Researcher: What surface does the binder cover?

Modeller: A stretch of strands, with neighbouring helices and loops, on an archaeal NADH-quinone oxidoreductase subunit C. A 92-residue minibinder meets it mainly through its own strands. All structures and binding outcomes here are predictions, untested by experiment.

Researcher: The target sequence is: MKLDELKNKFGDKIEVSEDKFGEKWVRVPVDSLVDLLAFLKEQGFDHLSTITGVDTGEEILLMYHLVKFDDKGSDSVNVATKVNRDDSLASSILEVYPSALVYEREVYDLLGVKFEGHKGLKRILLPDDLPEGYHPLRKDFDPKKFEAV

The starting binder is: GRRIYIKIIGVDVQNSRFLSRERVEELYEKYRDLIEKALEDAFKPVRTREGNILIIARSKKEGNRVFAEVTLLVKEDGKLVYFKVSVYVIDD

The two are predicted to dock like this:
Amino acid sequence: MKLDELKNKFGDKIEVSEDKFGEKWVRVPVDSLVDLLAFLKEQGFDHLSTITGVDTGEEILLMYHLVKFDDKGSDSVNVATKVNRDDSLASSILEVYPSALVYEREVYDLLGVKFEGHKGLKRILLPDDLPEGYHPLRKDFDPKKFEAV
Amino acid sequence: GRRIYIKIIGVDVQNSRFLSRERVEELYEKYRDLIEKALEDAFKPVRTREGNILIIARSKKEGNRVFAEVTLLVKEDGKLVYFKVSVYVIDD
Repeated sequence: MKLDELKNKFGDKIEVSEDKFGEKWVRVPVDSLVDLLAFLKEQGFDHLSTITGVDTGEEILLMYHLVKFDDKGSDSVNVATKVNRDDSLASSILEVYPSALVYEREVYDLLGVKFEGHKGLKRILLPDDLPEGYHPLRKDFDPKKFEAV
Repeated sequence: GRRIYIKIIGVDVQNSRFLSRERVEELYEKYRDLIEKALEDAFKPVRTREGNILIIARSKKEGNRVFAEVTLLVKEDGKLVYFKVSVYVIDD
């Protein structure tokens, strides 16, 4: 990962760090997410491993796990962004990573995050006929309701 | 030859945190048969509900690389756990 080019392009909009397991993290505002991911894809991170989400109670943290494979192993980077809990909206990344189709539906299904530009966004894990607001990964979701369906 | 990489992510939903490595390993061992069975069919999406466990498996081929993934949403001891196993097979 070319940190100087990353800093030159995105400046103080991003925060780059490394966790205690050696995983690289880049935090970015949601309105710069697609541009950052496109840049990382150009750097050889051509595989989107998964998208995960965590409801912190104040915001929903979205994490995009990227991998670059070569002949001897792999390199990874995790891109984190955050959206509001009450109007959870991010831009779809399908134009950068077509494999995001399934992961964005999973995040929508479990957390209720909508992805602008993701046409036909719908549940993928849970039944289509669940009550409005049934998103089991939300912090305020009552686990007793999981068995009801 | 064939190289295999495994990445496992677990989330404690109610406490908004990633699971420890030890807890992730416990969950993998506990659900090993379900995970490995789901990964055997990973070249097409499969959705299964077994009691307190919701499972989705999927895969994709990219040249000499195969990516397969199982996602579990599990109710265990009154808590919800999100658990994802991603497997990469590189055949060089």

Binder I56 rests against target I124 and L125. Is I56T a predicted gain, loss or no change?

Modeller: A loss, so the starting design remains the incumbent, our best so far. The variant has no reliable pose. Threonine is probably too small and polar for this hydrophobic patch.

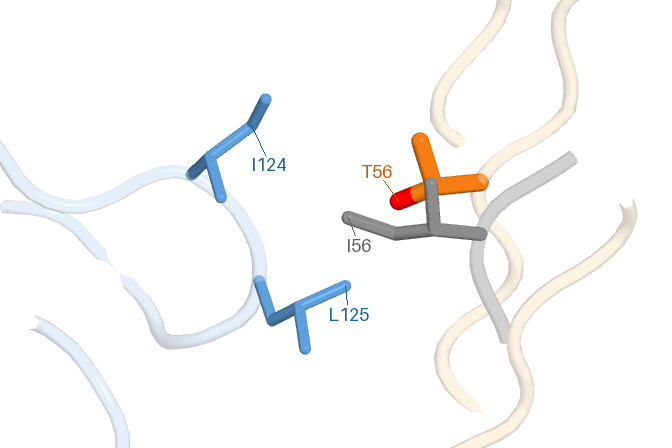
I56T beside target I124 and L125, with the old side chain gray, the new one orange and target residues blue. Throughout, dashed lines are the polar contacts of just the one model drawn; the text follows the consensus of the predictions, so the two can differ.

Researcher: Binder loop residue N52 only grazes target F146 and E147. Is N52L predicted to bind more strongly or weakly than the incumbent?

Modeller: More weakly. It cannot be placed with confidence, so contacts don't explain the loss.

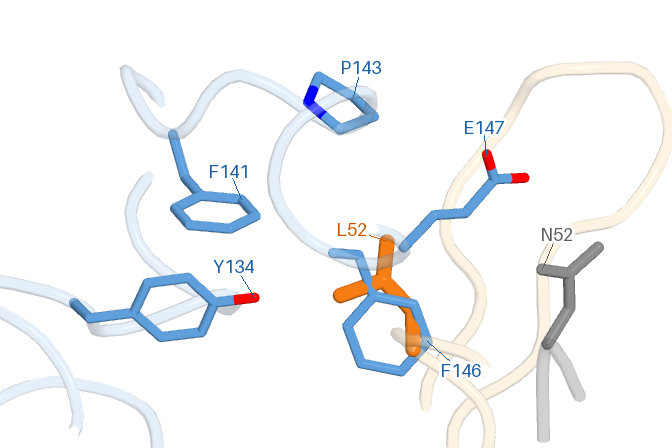
N52L, laid onto the earlier pose, near target P143, F146 and E147.

Researcher: Binder K75, on strand 5, forms a salt bridge with target E147. Does K75I enhance predicted affinity?

Modeller: Yes, and it becomes the incumbent. I75 lies against target P143 and F146, while binder R49 gains a hydrogen bond to target V149's backbone. Nonpolar packing seems worth more here than the salt bridge.

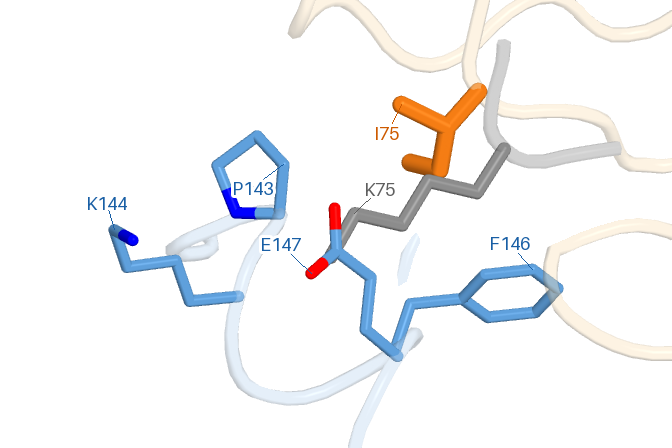
K75I with target P143, K144, F146 and E147.

Researcher: Binder S86, on strand 6, hardly reaches target S49. True or false: S86N and the incumbent are predicted to bind about equally?

Modeller: True, so serine stays. N86 hydrogen-bonds to target S49's backbone, which may only repay the cost of taking its amide out of water.

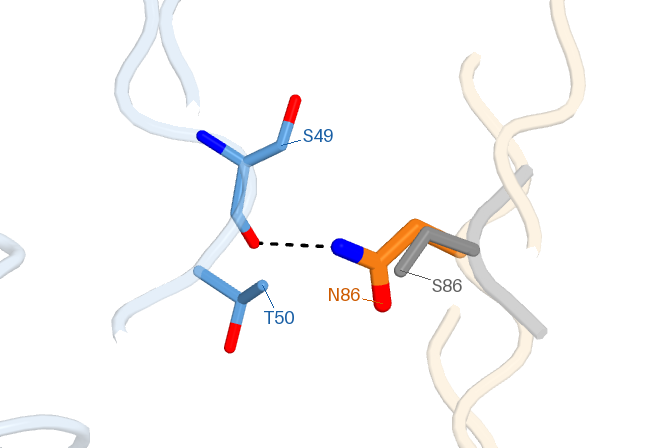
S86N with target S49 and T50.

Researcher: Binder E69, on strand 5, touches target Y103 and sits near the like-charged target E106. What is predicted for E69D: gain, loss or no change?

Modeller: A gain, and it is carried forward. D69 is still near that negative charge, but binder T71 now touches and hydrogen-bonds to target E106. The shorter acid may make room for its neighbour.

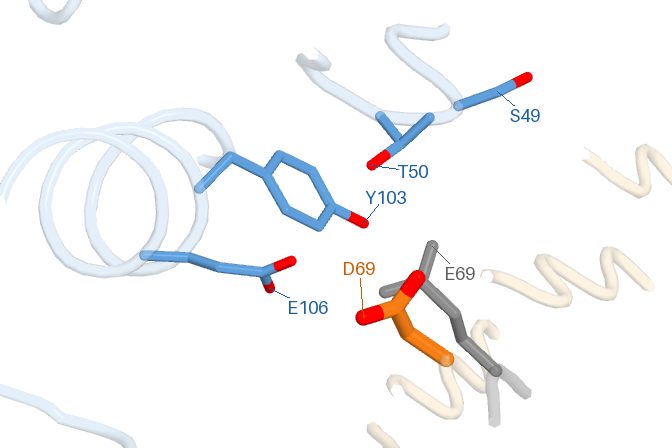
E69D with target S49, T50, Y103 and E106.

Researcher: Binder F67, on the same strand, leans on target H47. Is F67L a stronger or weaker binder in the predictions?

Modeller: Neither, so phenylalanine stays. Leucine reaches the same histidine, suggesting that this contact needs no aromatic ring.

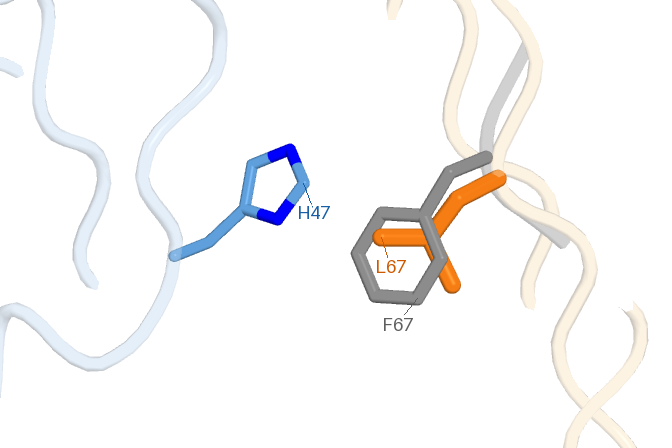
F67L with target H47.

Researcher: In the current incumbent, binder S86 hydrogen-bonds to target S49's backbone. Does S86N enhance computed affinity on this background?

Modeller: Yes, and it is kept. N86 retains that bond, packs against target S49, and adds hydrogen bonds to the side chains of target S49 and Y103. Only E69D distinguishes this from the earlier S86N variant, so the shorter acid probably lets the amide find these partners.

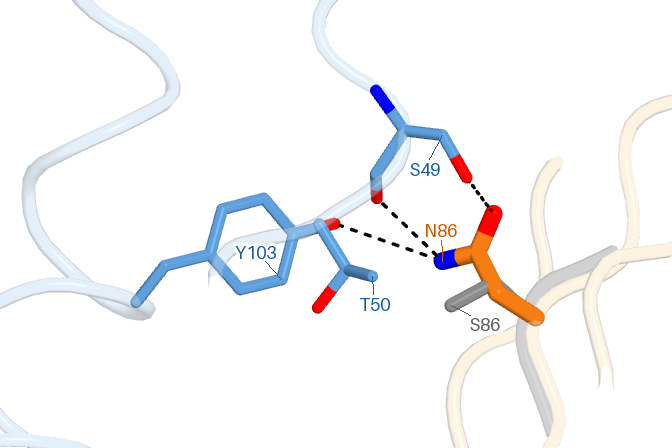
S86N with target S49, T50 and Y103.

Researcher: Binder R58, on strand 4, contacts target V102 and hydrogen-bonds to target Y103. R58Y leaves predicted binding about equal: true or false?

Modeller: False; it is predicted to bind worse. Tyrosine keeps the valine contact but loses the hydrogen bond, and binder K7 loses its bond to target N78. Arginine's flexible reach and polar tip may fit better.

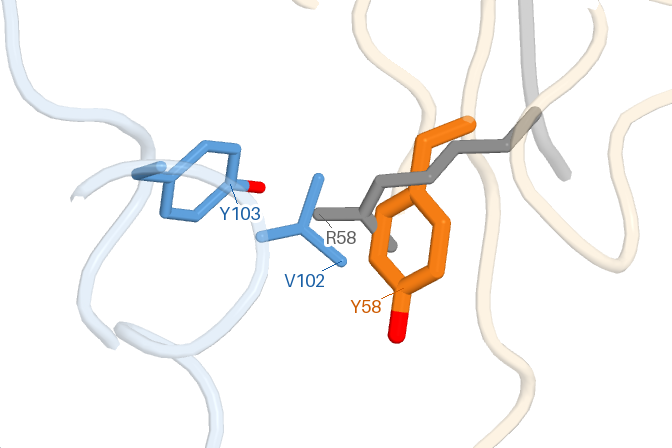
R58Y with target V102 and Y103.

Researcher: Binder R3, on strand 1, hydrogen-bonds to target D70's backbone and touches target G73. Gain, loss or no change from R3L?

Modeller: No change is predicted, and arginine stays. L3 makes no lasting contact, while binder I4 picks up target F69 and binder I90 lets it go. This edge seems able to trade contacts.

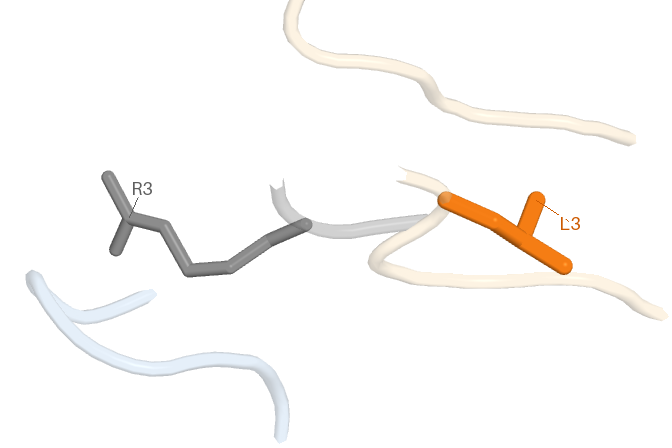
R3L, with the old binder laid onto the new pose and no target residue close enough to draw.

Researcher: Binder I56 still sits against target I124 and L125. Should we expect stronger or weaker binding from I56F?

Modeller: Stronger, by prediction, making it the incumbent. F56 covers the same residues, and binder T71 now reaches target L125. Together with the threonine result, this suggests the patch rewards hydrophobic bulk.

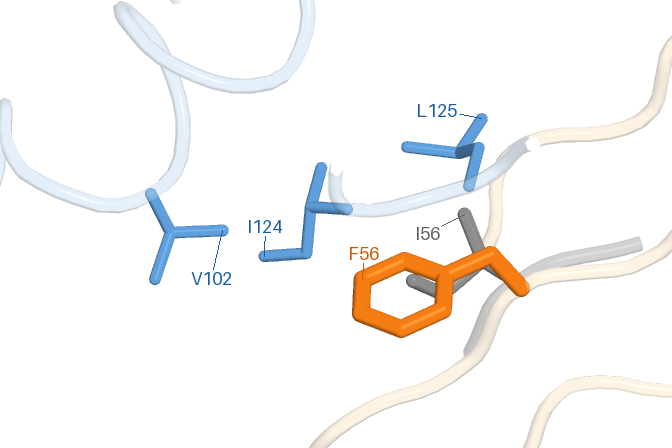
I56F with target V102, I124 and L125.

Researcher: Binder L80, on strand 6, nestles among target P136, F141 and F146. Does L80Y enhance modelled affinity?

Modeller: No, modelled affinity falls sharply, and no dependable pose emerges. This nonpolar pocket probably cannot accommodate tyrosine's larger ring and hydroxyl.

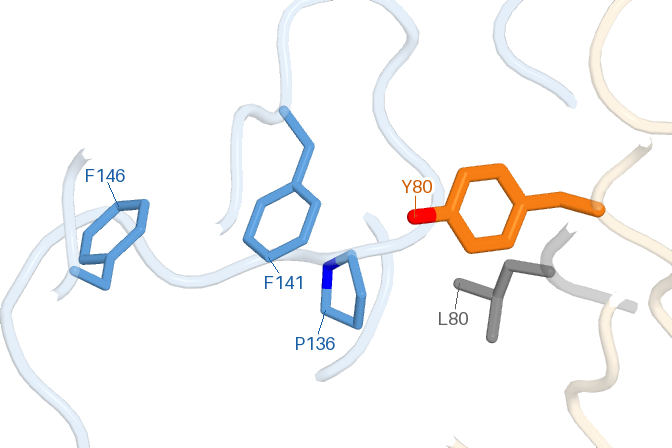
L80Y with target P136, F141 and F146.

Researcher: Binder I9, on strand 1, lies against target T52 and H65. True or false: I9T about matches the incumbent in predicted binding?

Modeller: False; it does worse. T9 keeps target T52 but loses the histidine, and binder N86 loses its bond to target Y103. The smaller, more polar side chain probably covers these strands less well.

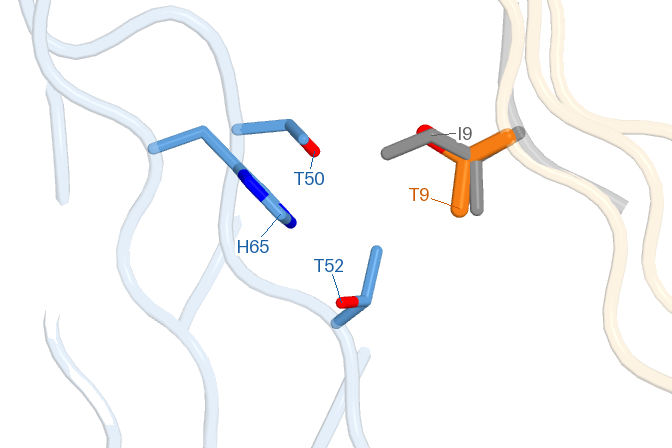
I9T with target T50, T52 and H65.

Researcher: Binder K84, on strand 6, touches target T50 and forms a salt bridge with target E106. Is K84L a computed gain, loss or no change?

Modeller: A loss. Leucine preserves the threonine contact but gives up the salt bridge, and nearby hydrogen bonds rearrange. Unlike the charge at binder position 75, this one appears worth keeping.

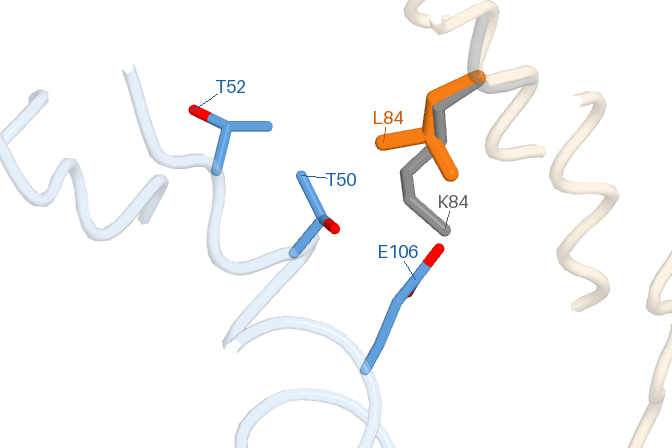
K84L with target T50, T52 and E106.

Researcher: Binder V13, in a loop, touches target L137. Is V13W predicted to be a stronger or weaker binder?

Modeller: Far weaker in the prediction, although tryptophan spreads across target L137, R138, K139, F141 and P143. Binder Q14 loses target P143, and binder R49 no longer rests on target F146. The ring may displace its neighbours, though contacts alone don't explain so large a drop.

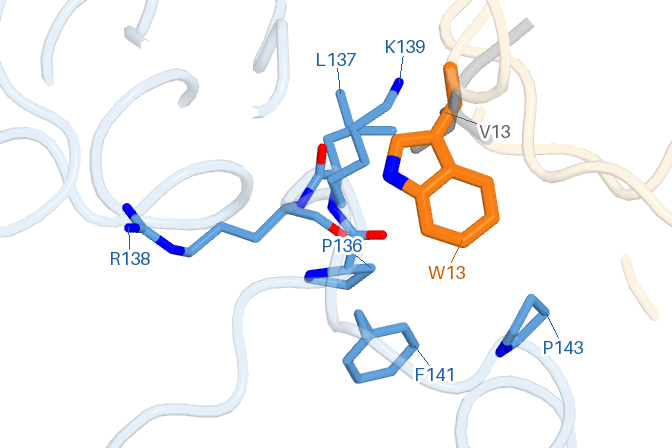
V13W with target L137, R138, K139, F141 and P143.

Researcher: Binder Y5, on strand 1, meets target F69. Does Y5W enhance predicted affinity?

Modeller: No, it is comparable, so tyrosine stays. W5 reaches target S49 and V67 as well as F69, but binder I9 loses target T52. These effects may cancel.

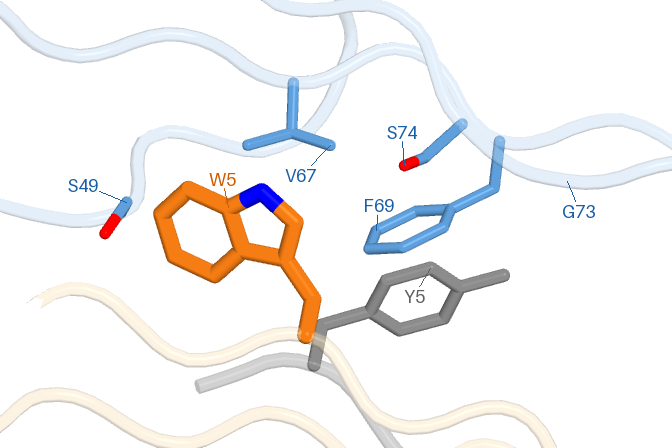
Y5W with target S49, V67 and F69.

Researcher: Which design is best overall?

Modeller: The one carrying I56F/E69D/K75I/S86N. It has a confidently modelled interface and is predicted to bind far better than the start. Its sequence is: GRRIYIKIIGVDVQNSRFLSRERVEELYEKYRDLIEKALEDAFKPVRTREGNILIFARSKKEGNRVFADVTLLVIEDGKLVYFKVNVYVIDD

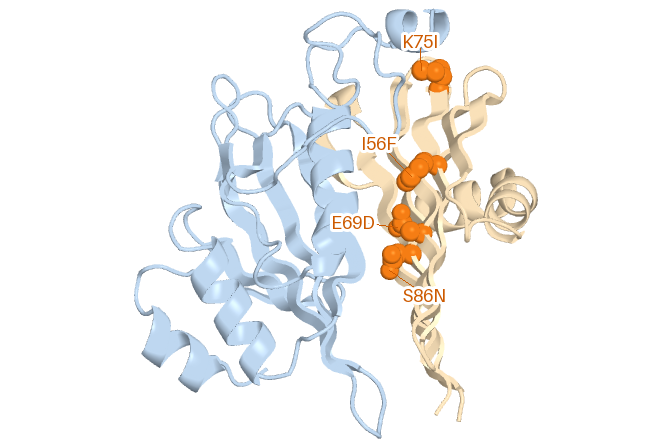
The final complex, with the target pale blue, the binder pale orange and side chains that differ from the start as orange spheres.

Researcher: What does this target want from a binder?

Modeller: The predictions favor well-fitted hydrophobic side chains around a polar centre. The binder's nonpolar contacts include F56 on target I124 and L125, I75 on target F146, L80 among target P136, F141 and F146, and I9 on target T52 and H65.

In the centre, they favor binder K84 and T71 pairing with target E106, the shorter acid at binder position 69 and, with that acid present, binder N86 bonding to target S49 and Y103. Arginine is preferred over tyrosine at binder position 58, while positions 3, 5 and 67 tolerate the changes tried.

They disfavor threonine at binder positions 9 and 56, leucine at 52 and 84, and especially tryptophan at 13 or tyrosine at 80. Extra bulk helps at position 56, but touching more of the target does not by itself improve predicted binding.